# A helical minibinder against ribosomal protein L17

The target was L17, a protein of the large (50S) ribosomal subunit, from Candidatus Tremblaya phenacola. The sequence used may represent one domain of it.

Target: MKHSLSLKKLNRKTSHRLSLFKNLTHSLITRERIYICFVKAKSLRKVIEPIITHSKKKTVANIRTVMEQLNNESCVRKVFNILGPRYLQTKGGYIHIIKSHIRKGDKAVVSMVELI

Starting binder: DDDEVEVDEDMTFEEALELAEEQIAKGNLTGALRVMLIYGLNTEDDEEMSEAMRIAREVMAILDAEEEEEEEDDQ

The predicted pose of the binder on its target:
């Protein structure tokens, strides 16, 4: 029956999106400043802000959630030990997105994404 | 989730392992997971962090396997 197939397909597409942004997220956490196209920068904000919010309290649930989104143990440690405490009093908006230049080849707007 | 297991800042890795093993013996897998995760985040020793996180992933895999078995039984 078609119901069984539909449920399986819905369950798998979320995992694919997380994989596409894992490398960008790791770079932002490590370097705290990266240059990517503006469209990706807006999407990256939506990924990184929940991660920083979860890092404010070291609970098993929060740590598991962050570990699922980050496959790098050093990044998880930095998030919980440095970024979480740094933004503990911040209500939201942990990054800046600033348009930097236009790429010659494809005319994409390149943005600087920086932790505040 | 059963009990909030305390992890001291000056606890050694051997003490953390012993505490986690005690929690596993009691059936408190979540408590054992908490000990390994918190120790791994707090230690400055990269090798200890890697080993604590490896153990935590093993405990998480056990918990996840129980959930996956329930889903596979529907087929």
């Amino acid at each position: 029956m078609k119901h069984s197939l539909s449920l399986k397909k819905l369950n798998r597409k979320t995992s694919h999106r997380l994989s596409l942004f894992k490398n960008l997220t790791h770079s932002l956490i490590t370097r705290e400043r990266i240059y990517i196209c503006f469209v990706k920068a807006k999407s990256l904000r939506k990924v990184i802000e929940p991660i920083i919010t979860h890092s404010k309290k070291k609970t098993v649930a929060n740590i598991r959630t962050v570990m699922e989104q980050l496959n790098n143990e050093s990044c998880v440690r930095k998030v919980f030990n440095i970024l979480g405490p740094r933004y503990l009093q911040t209500k939201g908006g942990y990054i800046h997105i600033i348009k930097s230049h236009i790429r010659k080849g494809d005319k994409a707007v390149v943005s600087m994404v920086e932790l505040i | 989730d059963d009990d909030e297991v305390e992890v001291d800042e000056d606890m050694t890795f051997e003490e953390a392992l012993e505490l986690a093993e005690e929690q596993i013996a009691k059936g408190n897998l979540t408590g054992a997971l908490r000990v390994m995760l918190i120790y791994g985040l707090n230690t400055e020793d990269d090798e200890e962090m890697s080993e604590a996180m490896r153990i935590a992933r093993e405990v998480m895999a056990i918990l996840d396997a129980e959930e996956e078995e329930e889903e596979e039984d529907d087929q």

The site was a largely helical surface on which the target's hydrophobic V60, I63, M67, V76 and F80 lay among the charged K58, R64, E73 and R77. The 75-residue binder approached it with helices 2 and 3 and the loop between them. All structures and outcomes here were computed by structure prediction, and none was tested experimentally.

## 1. R34A

R34A ranked lower than the starting design. On binder helix 2, R34 had rested against target V60, and with alanine there the binder could not be placed confidently. A methyl group was probably too small to cover the valine.

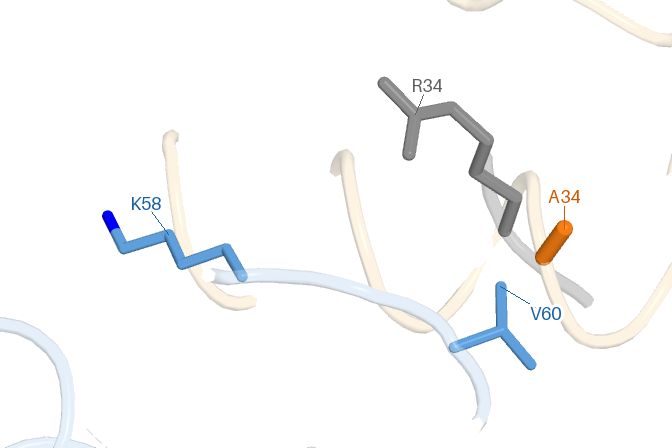
R34A near target K58 and V60, with the old side chain gray, the new one orange and target residues blue. Dashes in these pictures mark polar contacts in a single prediction; some don't hold up in repeat predictions, and the text doesn't count them.

## 2. D46Q/S50R/Q75G

Predicted binding was weaker with D46Q/S50R/Q75G, and the pose was uncertain. Neutral glutamine could not reproduce the salt bridge from binder D46, on helix 3, to target R77, a plausible cost. Binder S50 had only grazed target E73, and binder Q75 had no lasting contact.

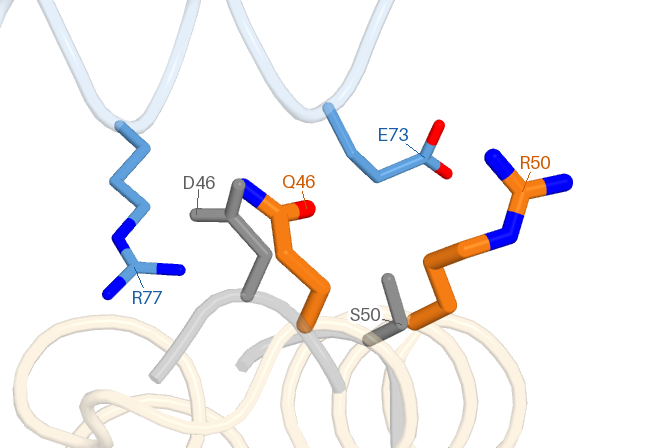
D46Q and S50R with target E73 and R77.

## 3. T30I/R34L/L41Q/R57M

T30I/R34L/L41Q/R57M ranked far lower, with no reliable binding mode. Binder L41, on helix 2, had nestled among target K58, I63, V76 and F80, a mostly nonpolar setting ill suited to glutamine. R57M removed the charge paired with target E73, while the other two replacements altered the surface facing target V60. Their separate effects were unresolved.

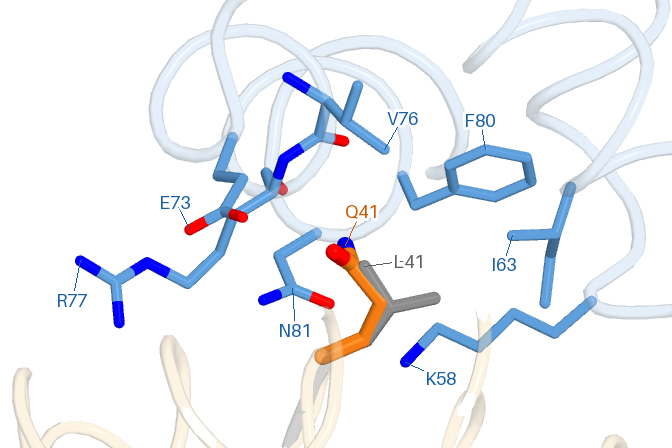
L41Q, overlaid on the earlier pose, among target K58, I63, E73, V76, R77, F80 and N81.

## 4. R57L

R57L alone was predicted to be severely damaging. From binder helix 3, the arginine had both leaned on target M67 and formed a salt bridge with target E73. Leucine offered hydrocarbon without the reach or charge, which may explain why no dependable pose remained.

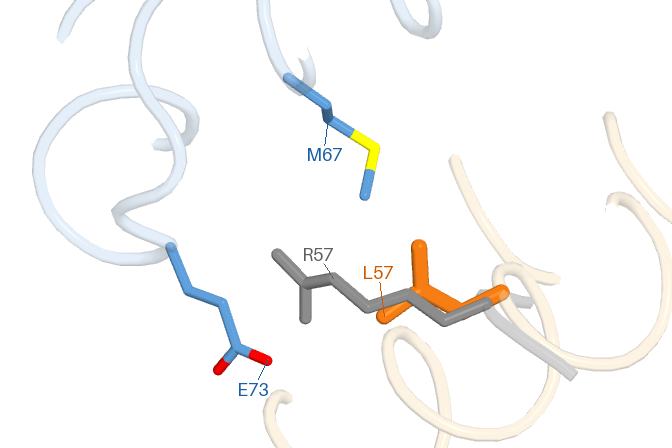
R57L beside target M67 and E73.

## 5. M53F

With M53F the modelled interaction got stronger, and this became the best design so far. Like the methionine before it on binder helix 3, phenylalanine touched target M67 and E73. Its broad, rigid ring presumably fitted those same partners more closely.

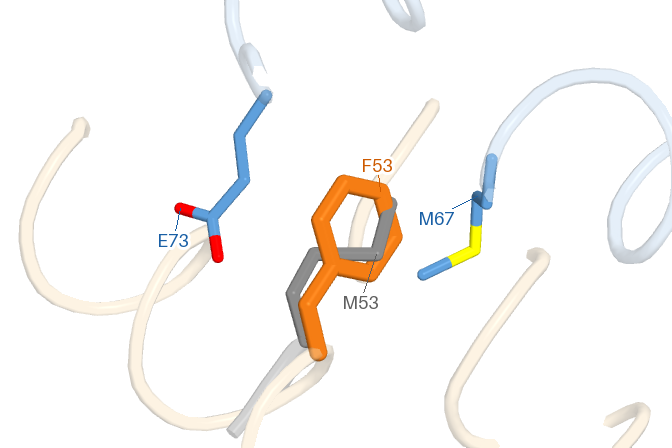
M53F against target M67 and E73.

## 6. L37R

L37R was predicted to bind much worse than the M53F design. Binder L37, on helix 2, had covered target V60, I63 and M67, and the variant found no convincing position. Burying a charge against three nonpolar side chains was the likely penalty.

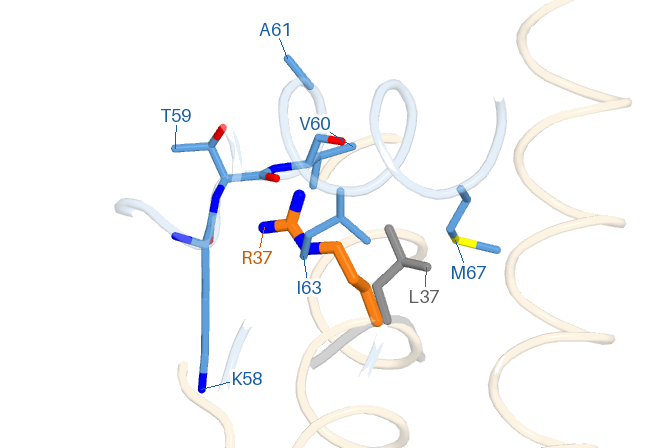
L37R, superimposed on the earlier pose, with target K58, T59, V60, A61, I63 and M67.

## 7. F53I

F53I weakened the modelled interaction. Isoleucine still touched target E73 but lost target M67. Elsewhere, binder L41 exchanged packing on target K58 for target R77, and binder N42 gained a hydrogen bond to target K58. Hydrophobicity alone seemed insufficient at position 53, where a short, branched side chain reached less of the target.

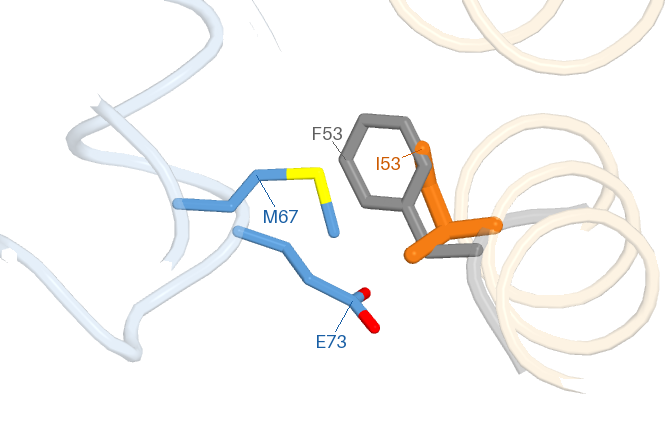
F53I next to target M67 and E73.

## 8. L33W/L37F/F53K/D64Q

L33W/L37F/F53K/D64Q ranked far below the best design so far and could not be docked with confidence. Larger rings replaced the binder leucines over target V60 and, for L37, target I63 and M67, possibly crowding that patch. Binder position 53 also lost its ring, and position 64 the charge that had paired with target R64. Any of these could have contributed.

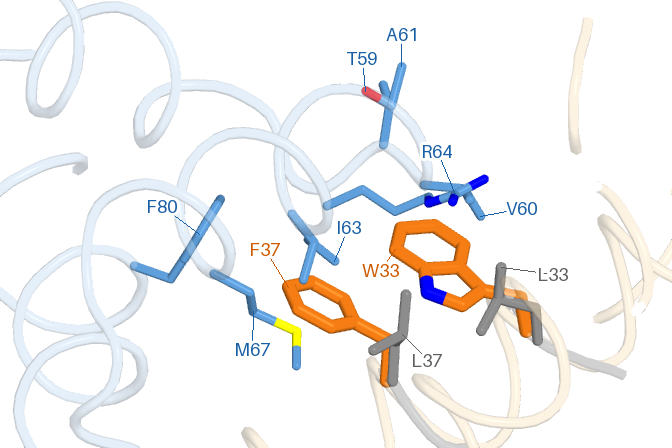
L37F and L33W, laid onto the earlier pose, with target T59, V60, A61, I63, R64, M67 and F80.

## 9. D3N/L33I/T43E/S50H

D3N/L33I/T43E/S50H was predicted to be advantageous, and all four replacements were carried forward alongside M53F. Binder H50, on helix 3, kept the hydrogen bond that serine made to target E73 in the preceding best design, and added packing against it. Binder I33 still touched target V60, binder E43 retained a backbone hydrogen bond to target R77, and binder N3 had no steady contact.

Binder T30 also gained packing on target V60 and binder E44 a backbone hydrogen bond to target R77, while binder M60 lost target M67. The improvement could not be assigned to any one replacement.

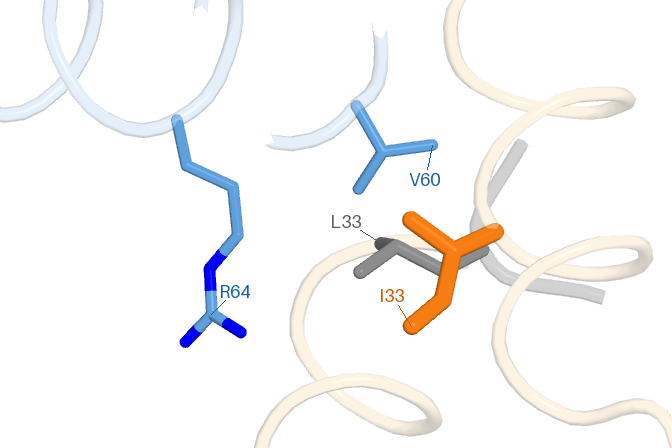
L33I near target V60 and R64.

## 10. R34K/F53Y/D64E

Despite its conservative chemistry, R34K/F53Y/D64E had much weaker predicted binding and an unsettled pose. In the best design so far, binder R34 touched target V60 and hydrogen-bonded to the backbone of target K58, F53 packed on target E73, and D64 paired with target R64. The replacements preserved charge and aromaticity, suggesting that finer geometry mattered at one or more positions.

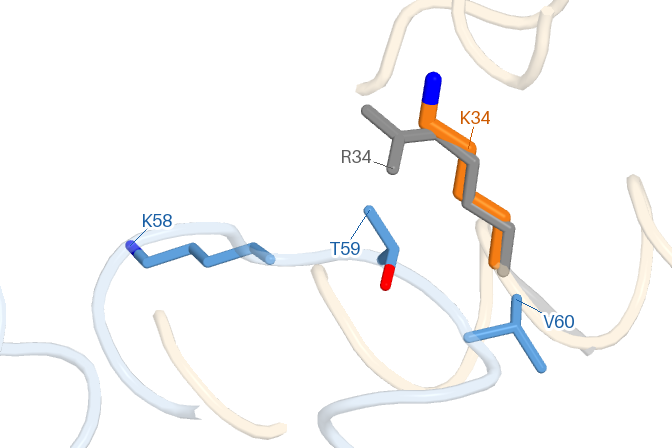
R34K, placed on the earlier pose, with target K58, T59 and V60.

## 11. L37I/E44D/M60I/L63Y

L37I/E44D/M60I/L63Y ranked much lower, leaving the binder's placement in doubt. Binder L37 had packed on target V60 and I63, and binder M60 on target R64. Isoleucine branches close to the backbone and may have fitted either helical position poorly. E44D shortened a loop residue that had a backbone hydrogen bond to target R77, while binder L63 had lacked a persistent contact.

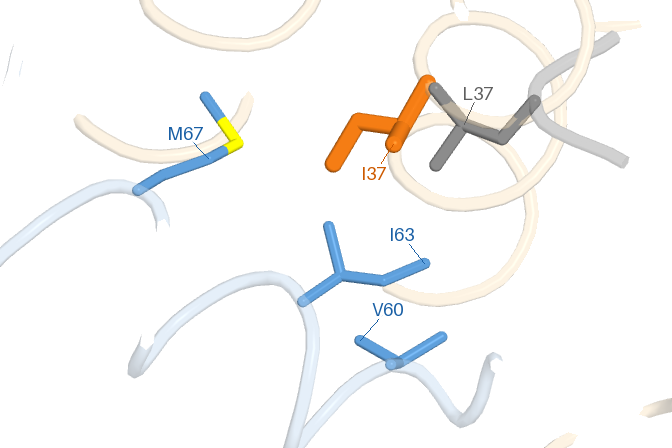
L37I facing target V60, I63 and M67.

## 12. I38V/D45H/D46L

The modelled interaction became far weaker with I38V/D45H/D46L, and no trustworthy pose emerged. I38V trimmed a side chain lying against target K58. The other replacements removed two acids near target R77, which binder D45 had only brushed but D46 had held in a salt bridge. As in design 2, losing that bridge was a plausible but unisolated cause.

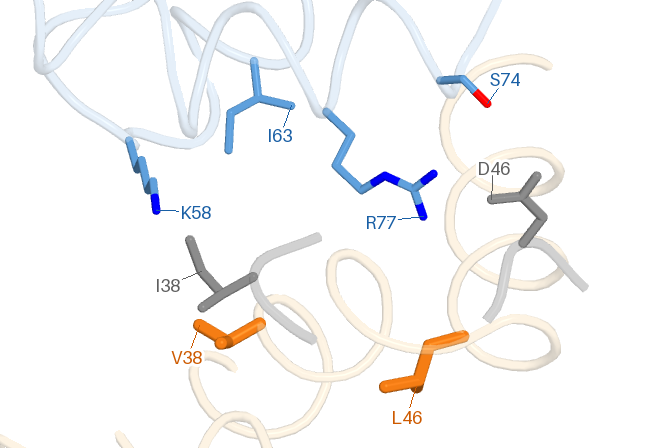
D46L and I38V, overlaid on the earlier pose, with target K58, I63, S74 and R77.

## 13. R34L

R34L was predicted to bind worse. Leucine maintained contact with target V60, but the hydrogen bond to the backbone of target K58 disappeared and the pose shifted. Together with R34A, this suggested that a smaller aliphatic side chain could not stand in for arginine here.

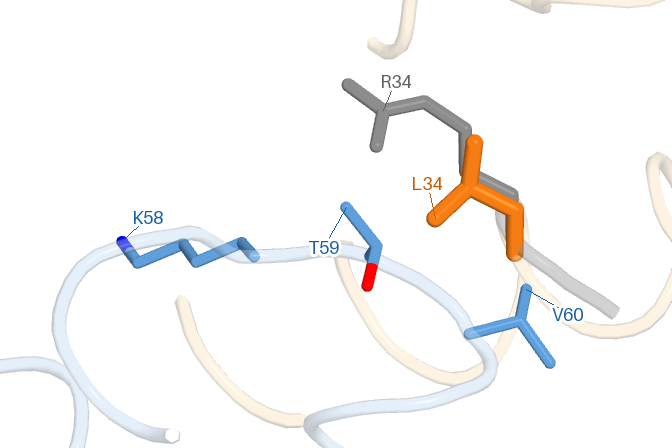
R34L with target K58, T59 and V60.

## 14. R34Y/G40A/E66Q

R34Y/G40A/E66Q ranked higher and became the best design so far. Binder Y34 packed on target V60 without the hydrogen bond to target K58, so that bond was dispensable in this combination. Binder A40, like the glycine, scarcely reached target R77, and binder Q66 made no steady contact. Binder M49 gained packing on target S74, and binder M60 regained target M67.

The tyrosine ring may have covered the valine well, and alanine may have steadied helix 2, but neither was tried alone.

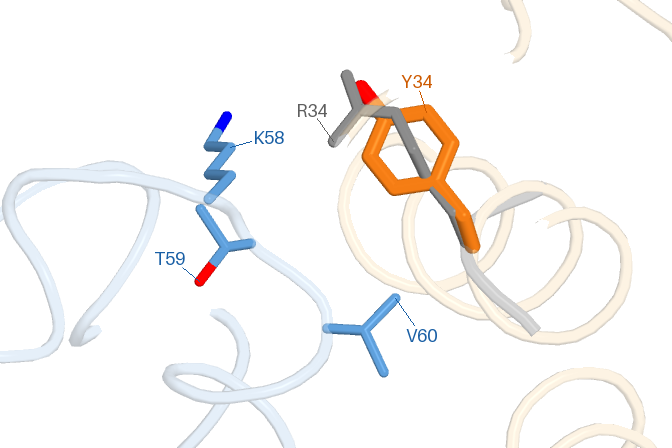
R34Y beside target K58, T59 and V60.

## 15. D1E/E43W/R57N/D64E

D1E/E43W/R57N/D64E was predicted to be highly damaging, with no well-defined complex. Short, neutral asparagine replaced binder R57, which had touched target M67 and paired with target E73, echoing the loss in design 4. However, E43W also put bulk in the loop bonded to target R77, and D64E lengthened the partner of target R64. Binder D1 had made no lasting contact.

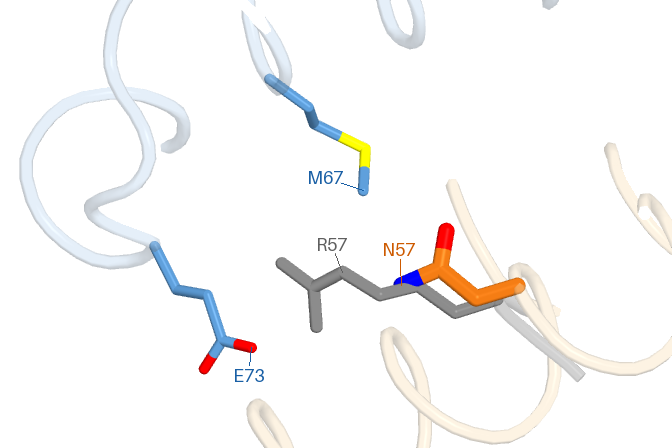
R57N near target M67 and E73.

## 16. H50T

H50T gave weaker predicted binding and was not kept. Threonine preserved the hydrogen bond to target E73 but lost histidine's packing against it. Since serine had also supplied only the bond, the ring's extra contact appeared useful.

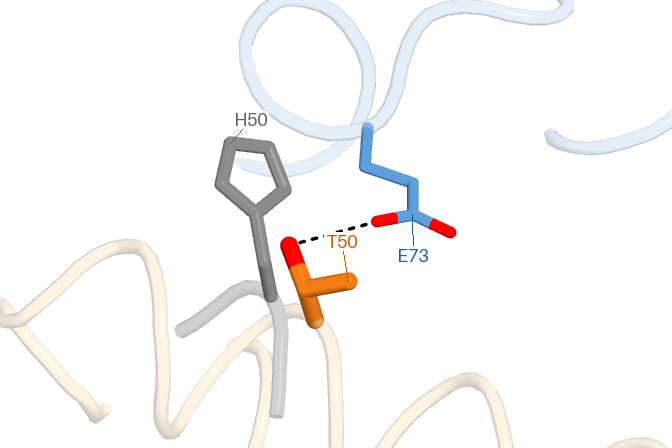
H50T with target E73.

## What this target wants

Design 14 was the best overall, ranking far above the start with a confidently predicted interface. It carried D3N/L33I/R34Y/G40A/T43E/S50H/M53F/E66Q.

Final binder: DDNEVEVDEDMTFEEALELAEEQIAKGNLTGAIYVMLIYALNEEDDEEMHEAFRIAREVMAILDAQEEEEEEDDQ

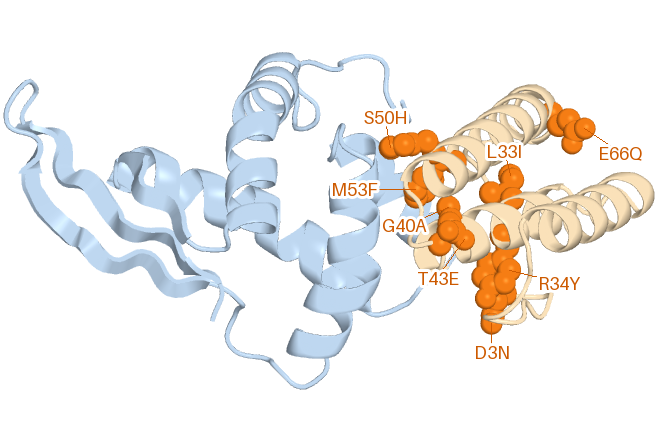
The final complex, with the target pale blue, the binder pale orange and side chains that differ from the start shown as orange spheres.

On binder helix 2, the predictions favored nonpolar cover for the target's hydrophobic patch: L37 over target V60 and I63, and L41 against target K58, I63, V76 and F80. Binder position 34, beside target V60, did best with a large side chain, arginine or, in combination, tyrosine.

On binder helix 3, they favored rings at H50, against target E73, and F53, against target M67, E73 and V76. Complementary charges completed the interface, with binder R57 paired to target E73, binder D46 to target R77 and binder D64 to target R64. Only the first of these pairs was probed by a single replacement.

The clearest binder changes to avoid were arginine at 37, loss of the arginine at 57, alanine or leucine at 34, isoleucine at 53 and threonine at 50. Combinations that altered L41, D46 or D64 also ranked lower, making those residues prudent to keep.